The target is a DUF3572 domain-containing protein from Kiloniellaceae, possibly a single domain of it: MISEKEQAEQLAASALSWIAQDPDRLGRFLAICGVGPAEIRERVGDPAFMGGILDFLLAHEPDLIEFAEWAGVEPSFPMQIRPALPGGEDYHYS

The starting binder is a nanobody (VHH), numbered sequentially along its chain, as is the target: EVQLAESGGGLVEPGGSLRLSCAASGRTSSIGRMGWGRQAPGKQRELVATINPVDTTNYVDSVKGRFTISRDNAKNTVYLQMNSLKPEDTAVYYCNARPSRRKGRYYDSWGQGTQVTVSS

Predicted starting complex, target first:
């Protein structure tokens, strides 16, 4: 069993790969994050950026559900693991 | 596109073991969940083991404790270790993957299958 931090990083990496497969979704992600496509390669190892990838999914339930089906994870898992990455410590689950 | 190639099937005695391998090629970065299904003669294909991108595994009750799914991300390869094989495990075993499509959808992709026969 890998640590929660490692799970969150793996999930975020998988989520980014999934986002990148759809041009419209990728465009929305880049616009929200305020980054260009080239910056993704520079940021991909940054845990704070990884947290932002999960935040993108958590902000739009249809994307979250579709991602969860594709990945084979529970739809609740990204929210549960979000606190393991920077910026998730103050999450109050509603 | 994603291509899946299975290997490792064969004839084995009850109680024996086999290890199946599935090599993925093509757009492998688009693959999410992977797994193994099987189809016995006259039955519907059933998914028996899955593994997700965070290495969580799931099994149907009939194989739990006897089968182990694992993967090697560096080689885009998934394995099914089958121990304590029973005649009831006789089936064609298919590798399964969920590649994403353009436009944000996904589909299940299946390999060609490898025959496993458990017989004395």

None of these binders has been made or tested, and every structure and binding effect is a computed prediction.

## Mutant 1: Gly104Thr

Gly104, in the binder's CDR3, forms a backbone hydrogen bond to target Asp22. Our calculations indicate that Gly104Thr strongly disfavors complex formation, and the starting design is kept. The mutant cannot be placed reliably on the target. Glycine can adopt backbone angles that are difficult for a branched residue, so threonine may distort the loop or simply lack room.

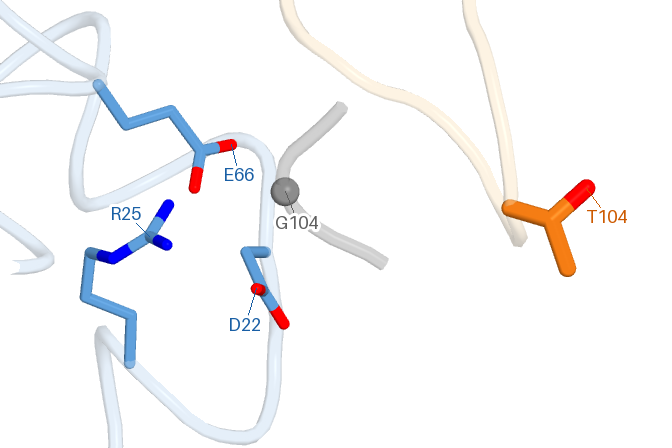
Gly104Thr overlaid on the earlier design's pose near target Asp22, Arg25 and Glu66, with the old side chain gray, the new one orange and target residues blue. These views use one predicted model apiece and draw its polar contacts as dashes; the text goes by what most predictions agree on, which may be fewer bonds.

## Mutant 2: Arg105Gly

The next CDR3 residue, Arg105, only grazes target Glu66. With Arg105Gly, predicted binding goes up, and the mutant becomes the best design so far. Gly105 makes a backbone hydrogen bond to Glu66. Elsewhere, binder Ser100 gains contact with target Trp70, while the Gly104 bond to Asp22 is lost. Removing a long, underused side chain probably lets the main chain settle closer to the target helix.

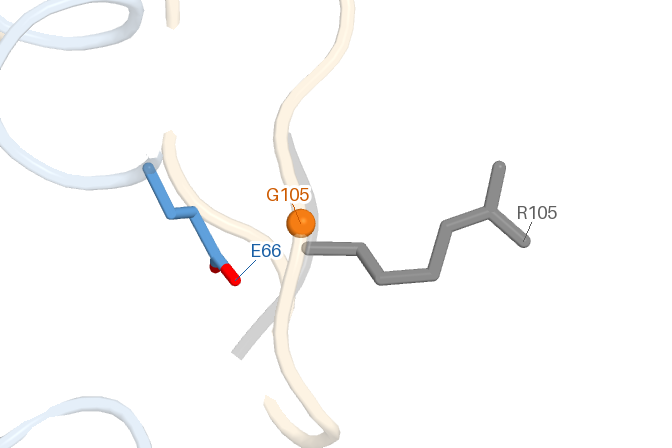
Arg105Gly beside target Glu66.

## Mutant 3: Ser30Asp

Ser30, in CDR1, rests against target Gln21 and forms a backbone hydrogen bond to target Trp70. Introduced into the binder, Ser30Asp gives a severely compromised predicted affinity and is discarded. Asp30 keeps both contacts, but Gln21 changes partners, losing its hydrogen bond to binder Arg27 and its packing with Ser100 while gaining hydrogen bonds to Ser29 and Ser100. This exchange hardly explains so large a drop. A partly buried negative charge on an already acidic target is a plausible cause.

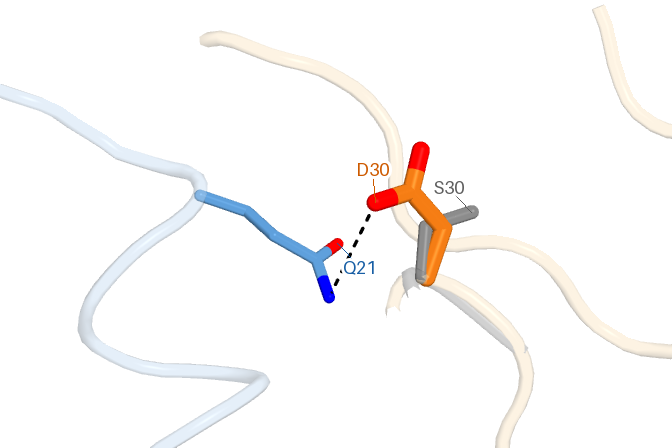
Ser30Asp beside target Gln21.

## Mutant 4: Ser100Ala

Ser100, in CDR3, lies against target Gln21 and Trp70. The modelled interaction of the Ser100Ala mutant gains strength over the best design so far, and the swap is carried forward. Ala100 touches the same two residues, so the contacts do not account for the gain. A methyl group may suit the tryptophan ring better than a hydroxyl, which is costly to bury without a partner.

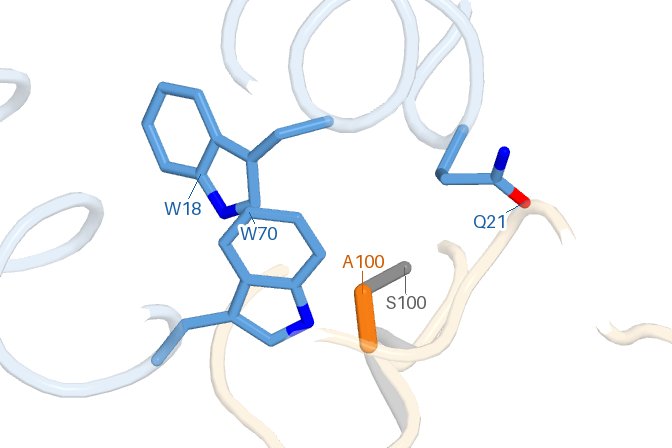
Ser100Ala with target Trp18, Gln21 and Trp70.

## Mutant 5: Arg98Gly

Arg98, in CDR3, hydrogen-bonds to the backbone of target Glu69, lies against target Trp70 and also makes a backbone hydrogen bond to that tryptophan. Arg98Gly is expected to lower affinity sharply and is not kept. No dependable complex emerges. Glycine supplies neither arginine's packing surface nor its side-chain hydrogen bond donors, and it may also loosen the base of the loop.

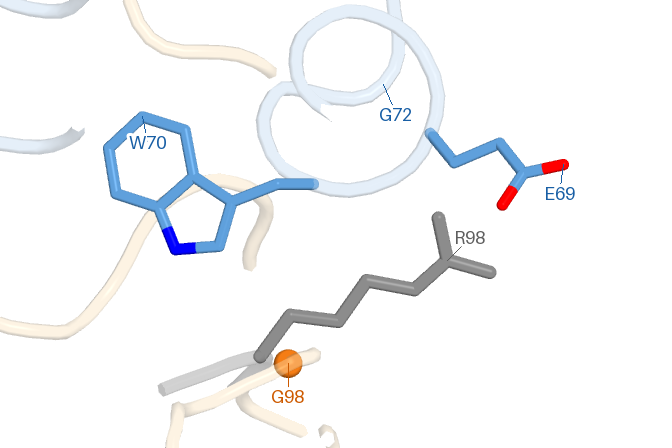
Arg98Gly with target Glu69, Trp70 and Gly72.

## Mutant 6: Pro53Val

Pro53, in CDR2, sits against Ser14 and Ala71, which belong to separate target helices. The Pro53Val change helps predicted binding and is retained. Val53 keeps both contacts, reaches target Trp70 and forms a backbone-to-backbone hydrogen bond with Ala71. Binder Asp55 gains a hydrogen bond to target Gln10, while binder Asn52 loses contact with target Val73. Valine probably helps by remaining compact and nonpolar while providing the backbone NH that proline lacks.

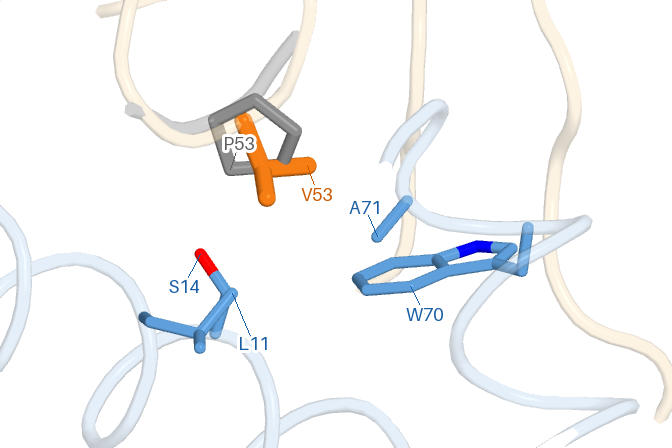
Pro53Val with target Leu11, Ser14, Trp70 and Ala71.

## Mutant 7: Ser30Ala + Pro99Val

Ser30 in CDR1 contacts target Gln21 and Trp70, while Pro99 in CDR3 only brushes Trp70. Our calculations indicate that Ser30Ala + Pro99Val favors complex formation, and both swaps enter the best design so far. Each new residue keeps its predecessor's contacts. Binder Ser29 gains a backbone hydrogen bond to Gln21, and the intermittent bond from binder Gly104 to target Asp22 drops out again. Either a less polar position 30 or a freer backbone at 99 could be responsible, as neither swap is tried alone.

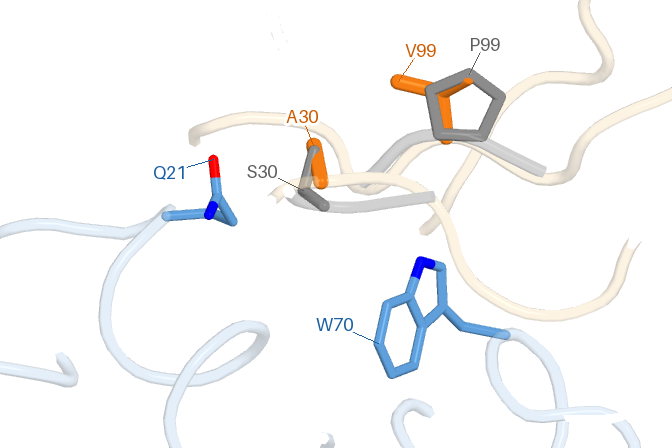
Ser30Ala + Pro99Val with target Gln21 and Trp70.

## Mutant 8: Gly32Pro + Arg102Leu

Gly32 in CDR1 makes slight contact with target Trp70, and Arg102 in CDR3 skims target Gln21, Asp22 and Pro23. With Gly32Pro + Arg102Leu, predicted binding falls steeply, and the pair is rejected. The mutant has no reliable position on the target. Proline may force CDR1 out of shape, and leucine removes a positive charge near Asp22, but these effects cannot be separated.

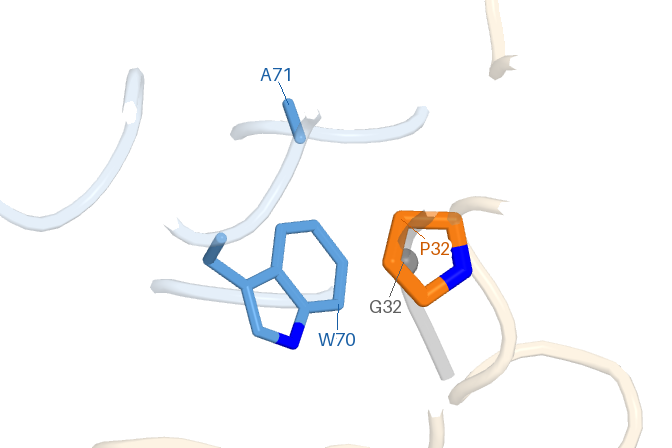
Gly32Pro with target Trp70 and Ala71.

## Mutant 9: Asn58Asp

Asn58, in CDR2, has no lasting contact with the target. Introduced into the binder, Asn58Asp leaves the predicted affinity essentially conserved and is not adopted. Asp58 also stays clear of the target, which probably explains why a negative charge is tolerated here but not at position 30.

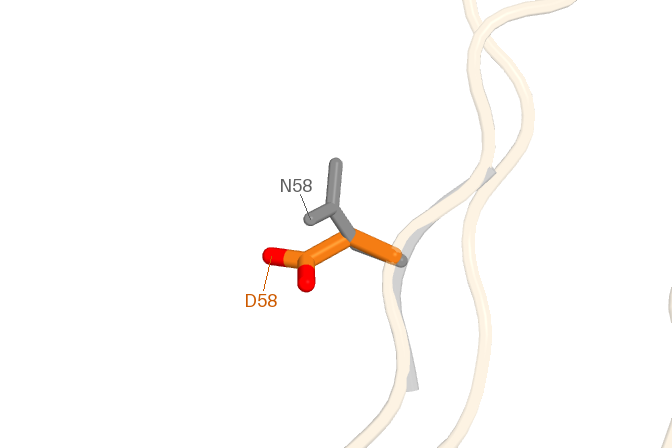
Asn58Asp, with no target residue close enough to be drawn.

## Mutant 10: Ile31Val

Ile31, in CDR1, is only marginally in contact with target Trp70. The modelled interaction of the Ile31Val mutant keeps about the strength of the best design so far, which stays unchanged. Val31 is just as marginal. Valine preserves isoleucine's branching near the backbone, and the missing carbon apparently contributes little.

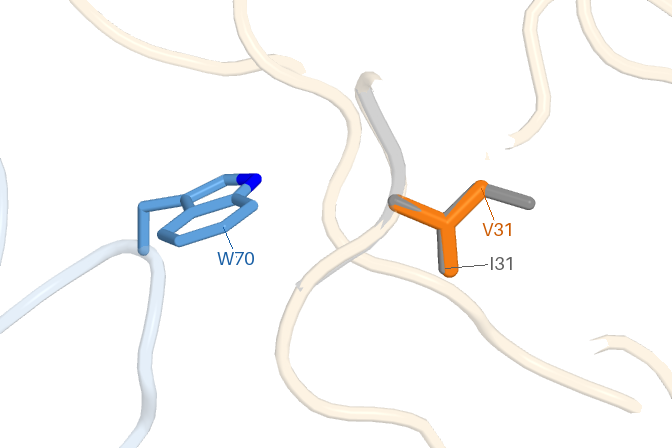
Ile31Val beside target Trp70.

## Mutant 11: Gly32Trp + Lys103Asn

Gly32 in CDR1 lightly touches target Trp70, while Lys103 in CDR3 forms a salt bridge with target Asp24. Gly32Trp + Lys103Asn is expected to lower affinity greatly, and neither swap is kept. The binding mode becomes uncertain. Tryptophan may be far too large for the space glycine occupies, and neutral asparagine cannot form the salt bridge. Either could contribute.

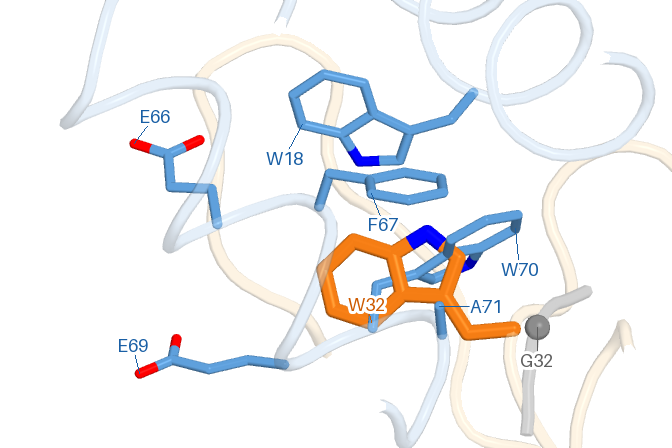
Gly32Trp overlaid on the earlier design's pose among target Trp18, Glu66, Phe67, Glu69, Trp70 and Ala71.

## Mutant 12: Val54Ile

Val54, in CDR2, nestles against target Gln7, Gln10, Leu11 and Phe77. The Val54Ile change is about neutral for predicted binding, so valine stays. Ile54 keeps Gln10, Leu11 and Phe77 but loses Gln7. This partly hydrophobic patch appears to accept either branched side chain without rewarding the extra carbon.

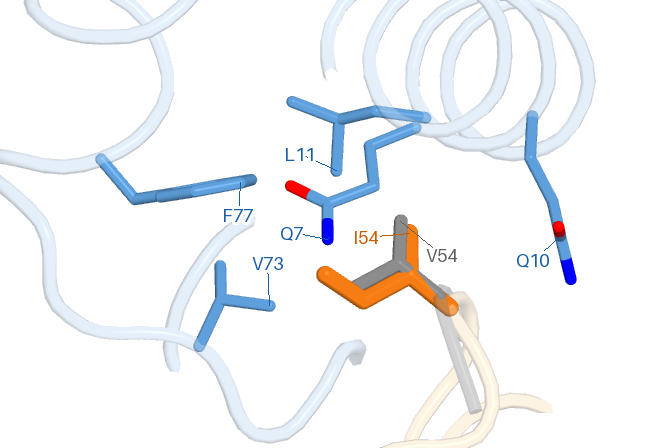
Val54Ile with target Gln7, Gln10, Leu11, Val73 and Phe77.

## Mutant 13: Ala100Val

Ala100, in CDR3, contacts target Gln21 and Trp70. Our calculations indicate that Ala100Val is roughly neutral toward complex formation, and alanine is retained. Val100 additionally reaches target Trp18. The backbone hydrogen bond of binder Ser29 moves from Gln21 to target Ser17, and binder Val53 loses a backbone hydrogen bond to target Gln10. The added packing may be offset by these small adjustments.

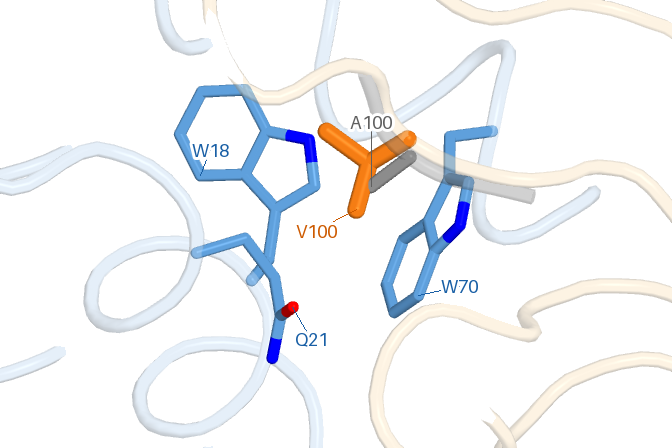
Ala100Val with target Trp18, Gln21 and Trp70.

## Mutant 14: Gly32Ile

Gly32, the CDR1 residue that grazes target Trp70, is here swapped on its own. With Gly32Ile, predicted binding drops heavily, and glycine is kept. As with both earlier mutants at this position, no trustworthy complex is obtained, but this time a single swap is responsible. Despite its slight contact, glycine probably provides the clearance or backbone shape that lets CDR1 approach the Trp70 helix. That would also fit the proline and tryptophan results.

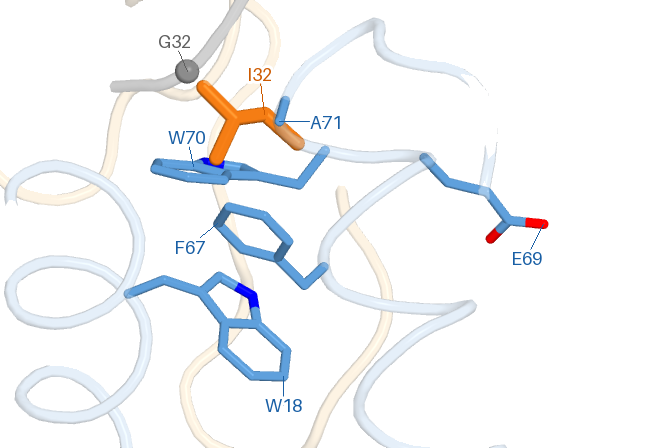
Gly32Ile overlaid on the earlier design's pose among target Trp18, Phe67, Glu69, Trp70 and Ala71.

## Mutant 15: Arg27Tyr + Val53Phe

Arg27 in CDR1 hydrogen-bonds to target Gln21. Val53 in CDR2 fits against target Ser14, Trp70 and Ala71, with backbone hydrogen bonds to Gln10 and Ala71. Introduced together, Arg27Tyr + Val53Phe gives a badly compromised predicted affinity and is dropped. Neither new residue holds a consistent contact. Binder Ser29 also loses its bonds to Gln21, and binder Val54 parts from Gln10. Phenylalanine may be too bulky for the space between the helices, although the loss of Arg27 could share the blame.

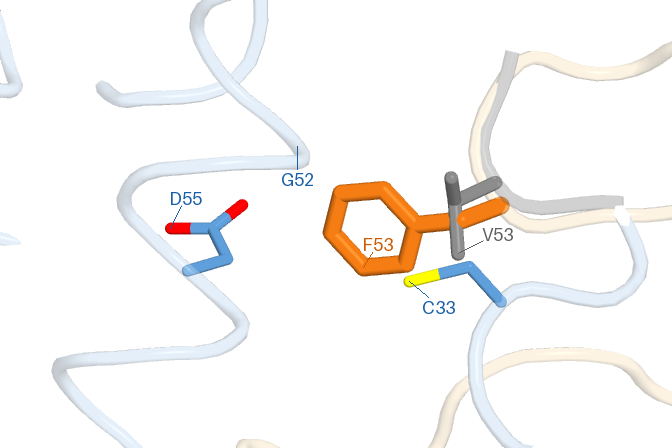
Val53Phe, with the old binder overlaid on the new pose, near target Cys33, Gly52 and Asp55.

## Mutant 16: Ile31Leu + Ala100Phe

Ile31 in CDR1 brushes target Trp70, and Ala100 in CDR3 lies against both Trp70 and target Gln21. The modelled interaction of the Ile31Leu + Ala100Phe mutant is far weaker than that of the best design so far, which stands. Leu31 remains peripheral, while Phe100 contacts target Trp18 and Gln21 but not Trp70. Binder Arg98 loses its backbone hydrogen bond to Trp70, binder Ala30 leaves Gln21, and the Ser29 backbone bond shifts from Gln21 to Ser17. The large ring plausibly wedges the surfaces apart, though an effect of Leu31 is not excluded.

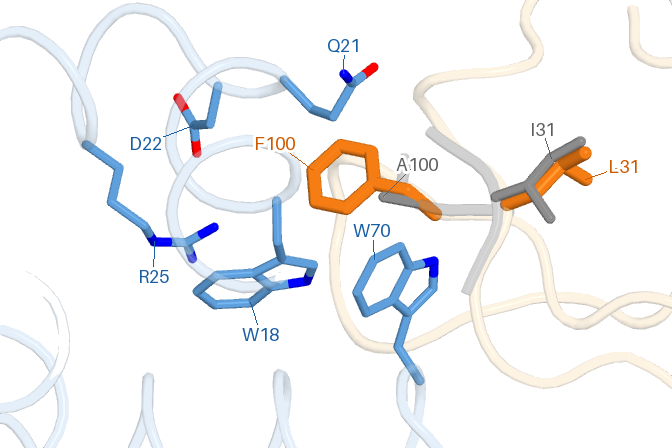
Ile31Leu + Ala100Phe with target Trp18, Gln21, Asp22, Arg25 and Trp70.

## Mutant 17: Ser29His

Ser29, in CDR1, hydrogen-bonds to target Gln21 through both backbone and side chain. Ser29His is expected to leave affinity largely intact and is not carried forward. His29 makes only glancing contact with target Ser17 and Gln21. The lost hydrogen bonds evidently matter little, perhaps because water can replace them.

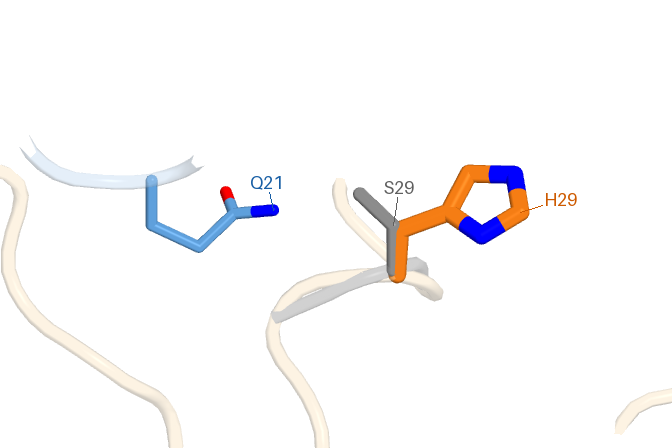
Ser29His beside target Gln21.

## The final design and what the target favors

The best design overall is mutant 7, which carries Ser30Ala + Pro53Val + Pro99Val + Ser100Ala + Arg105Gly. It has a confidently modelled interface and is predicted to bind far better than the starting nanobody.

Final sequence: EVQLAESGGGLVEPGGSLRLSCAASGRTSAIGRMGWGRQAPGKQRELVATINVVDTTNYVDSVKGRFTISRDNAKNTVYLQMNSLKPEDTAVYYCNARVARRKGGYYDSWGQGTQVTVSS

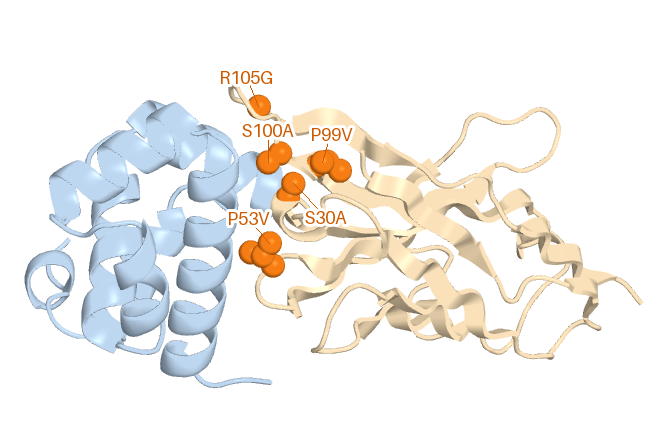
The whole final complex, with the target pale blue, the binder pale orange and the side chains that differ from the start shown as orange spheres.

The predictions favor a binder that closely surrounds target Trp70. Binder Arg98 is the clearest side-chain requirement, supplying packing and hydrogen bonding at Glu69 and Trp70. Ala30, Arg33, Val53, Ala100 and Tyr106 also engage Trp70, and Asn52 bonds to the backbone of target Gly72, although Arg33, Asn52 and Tyr106 are never varied.

Small nonpolar side chains are favored in the close-fitting positions: alanine or valine at 100, valine at 53, and valine or isoleucine at 54, facing target Leu11 and Phe77. Alanine at 30 and valine at 99 are supported only as a pair. Glycine is preferred at 32, 104 and 105, probably for clearance and backbone freedom. Binder Arg27, Asp55 and Lys103 add polar links to target Gln21, Gln10 and Asp24, respectively, but their individual value is untested. Positions 29, 31 and 58 tolerate histidine, valine and aspartate, respectively, without gain.

The predictions argue against stripping the side chain from Arg98, placing a negative charge at 30, or adding bulk at 32 or 104. Large aromatic rings at 53 and 100 also appear unfavorable, although each is seen only alongside a second swap.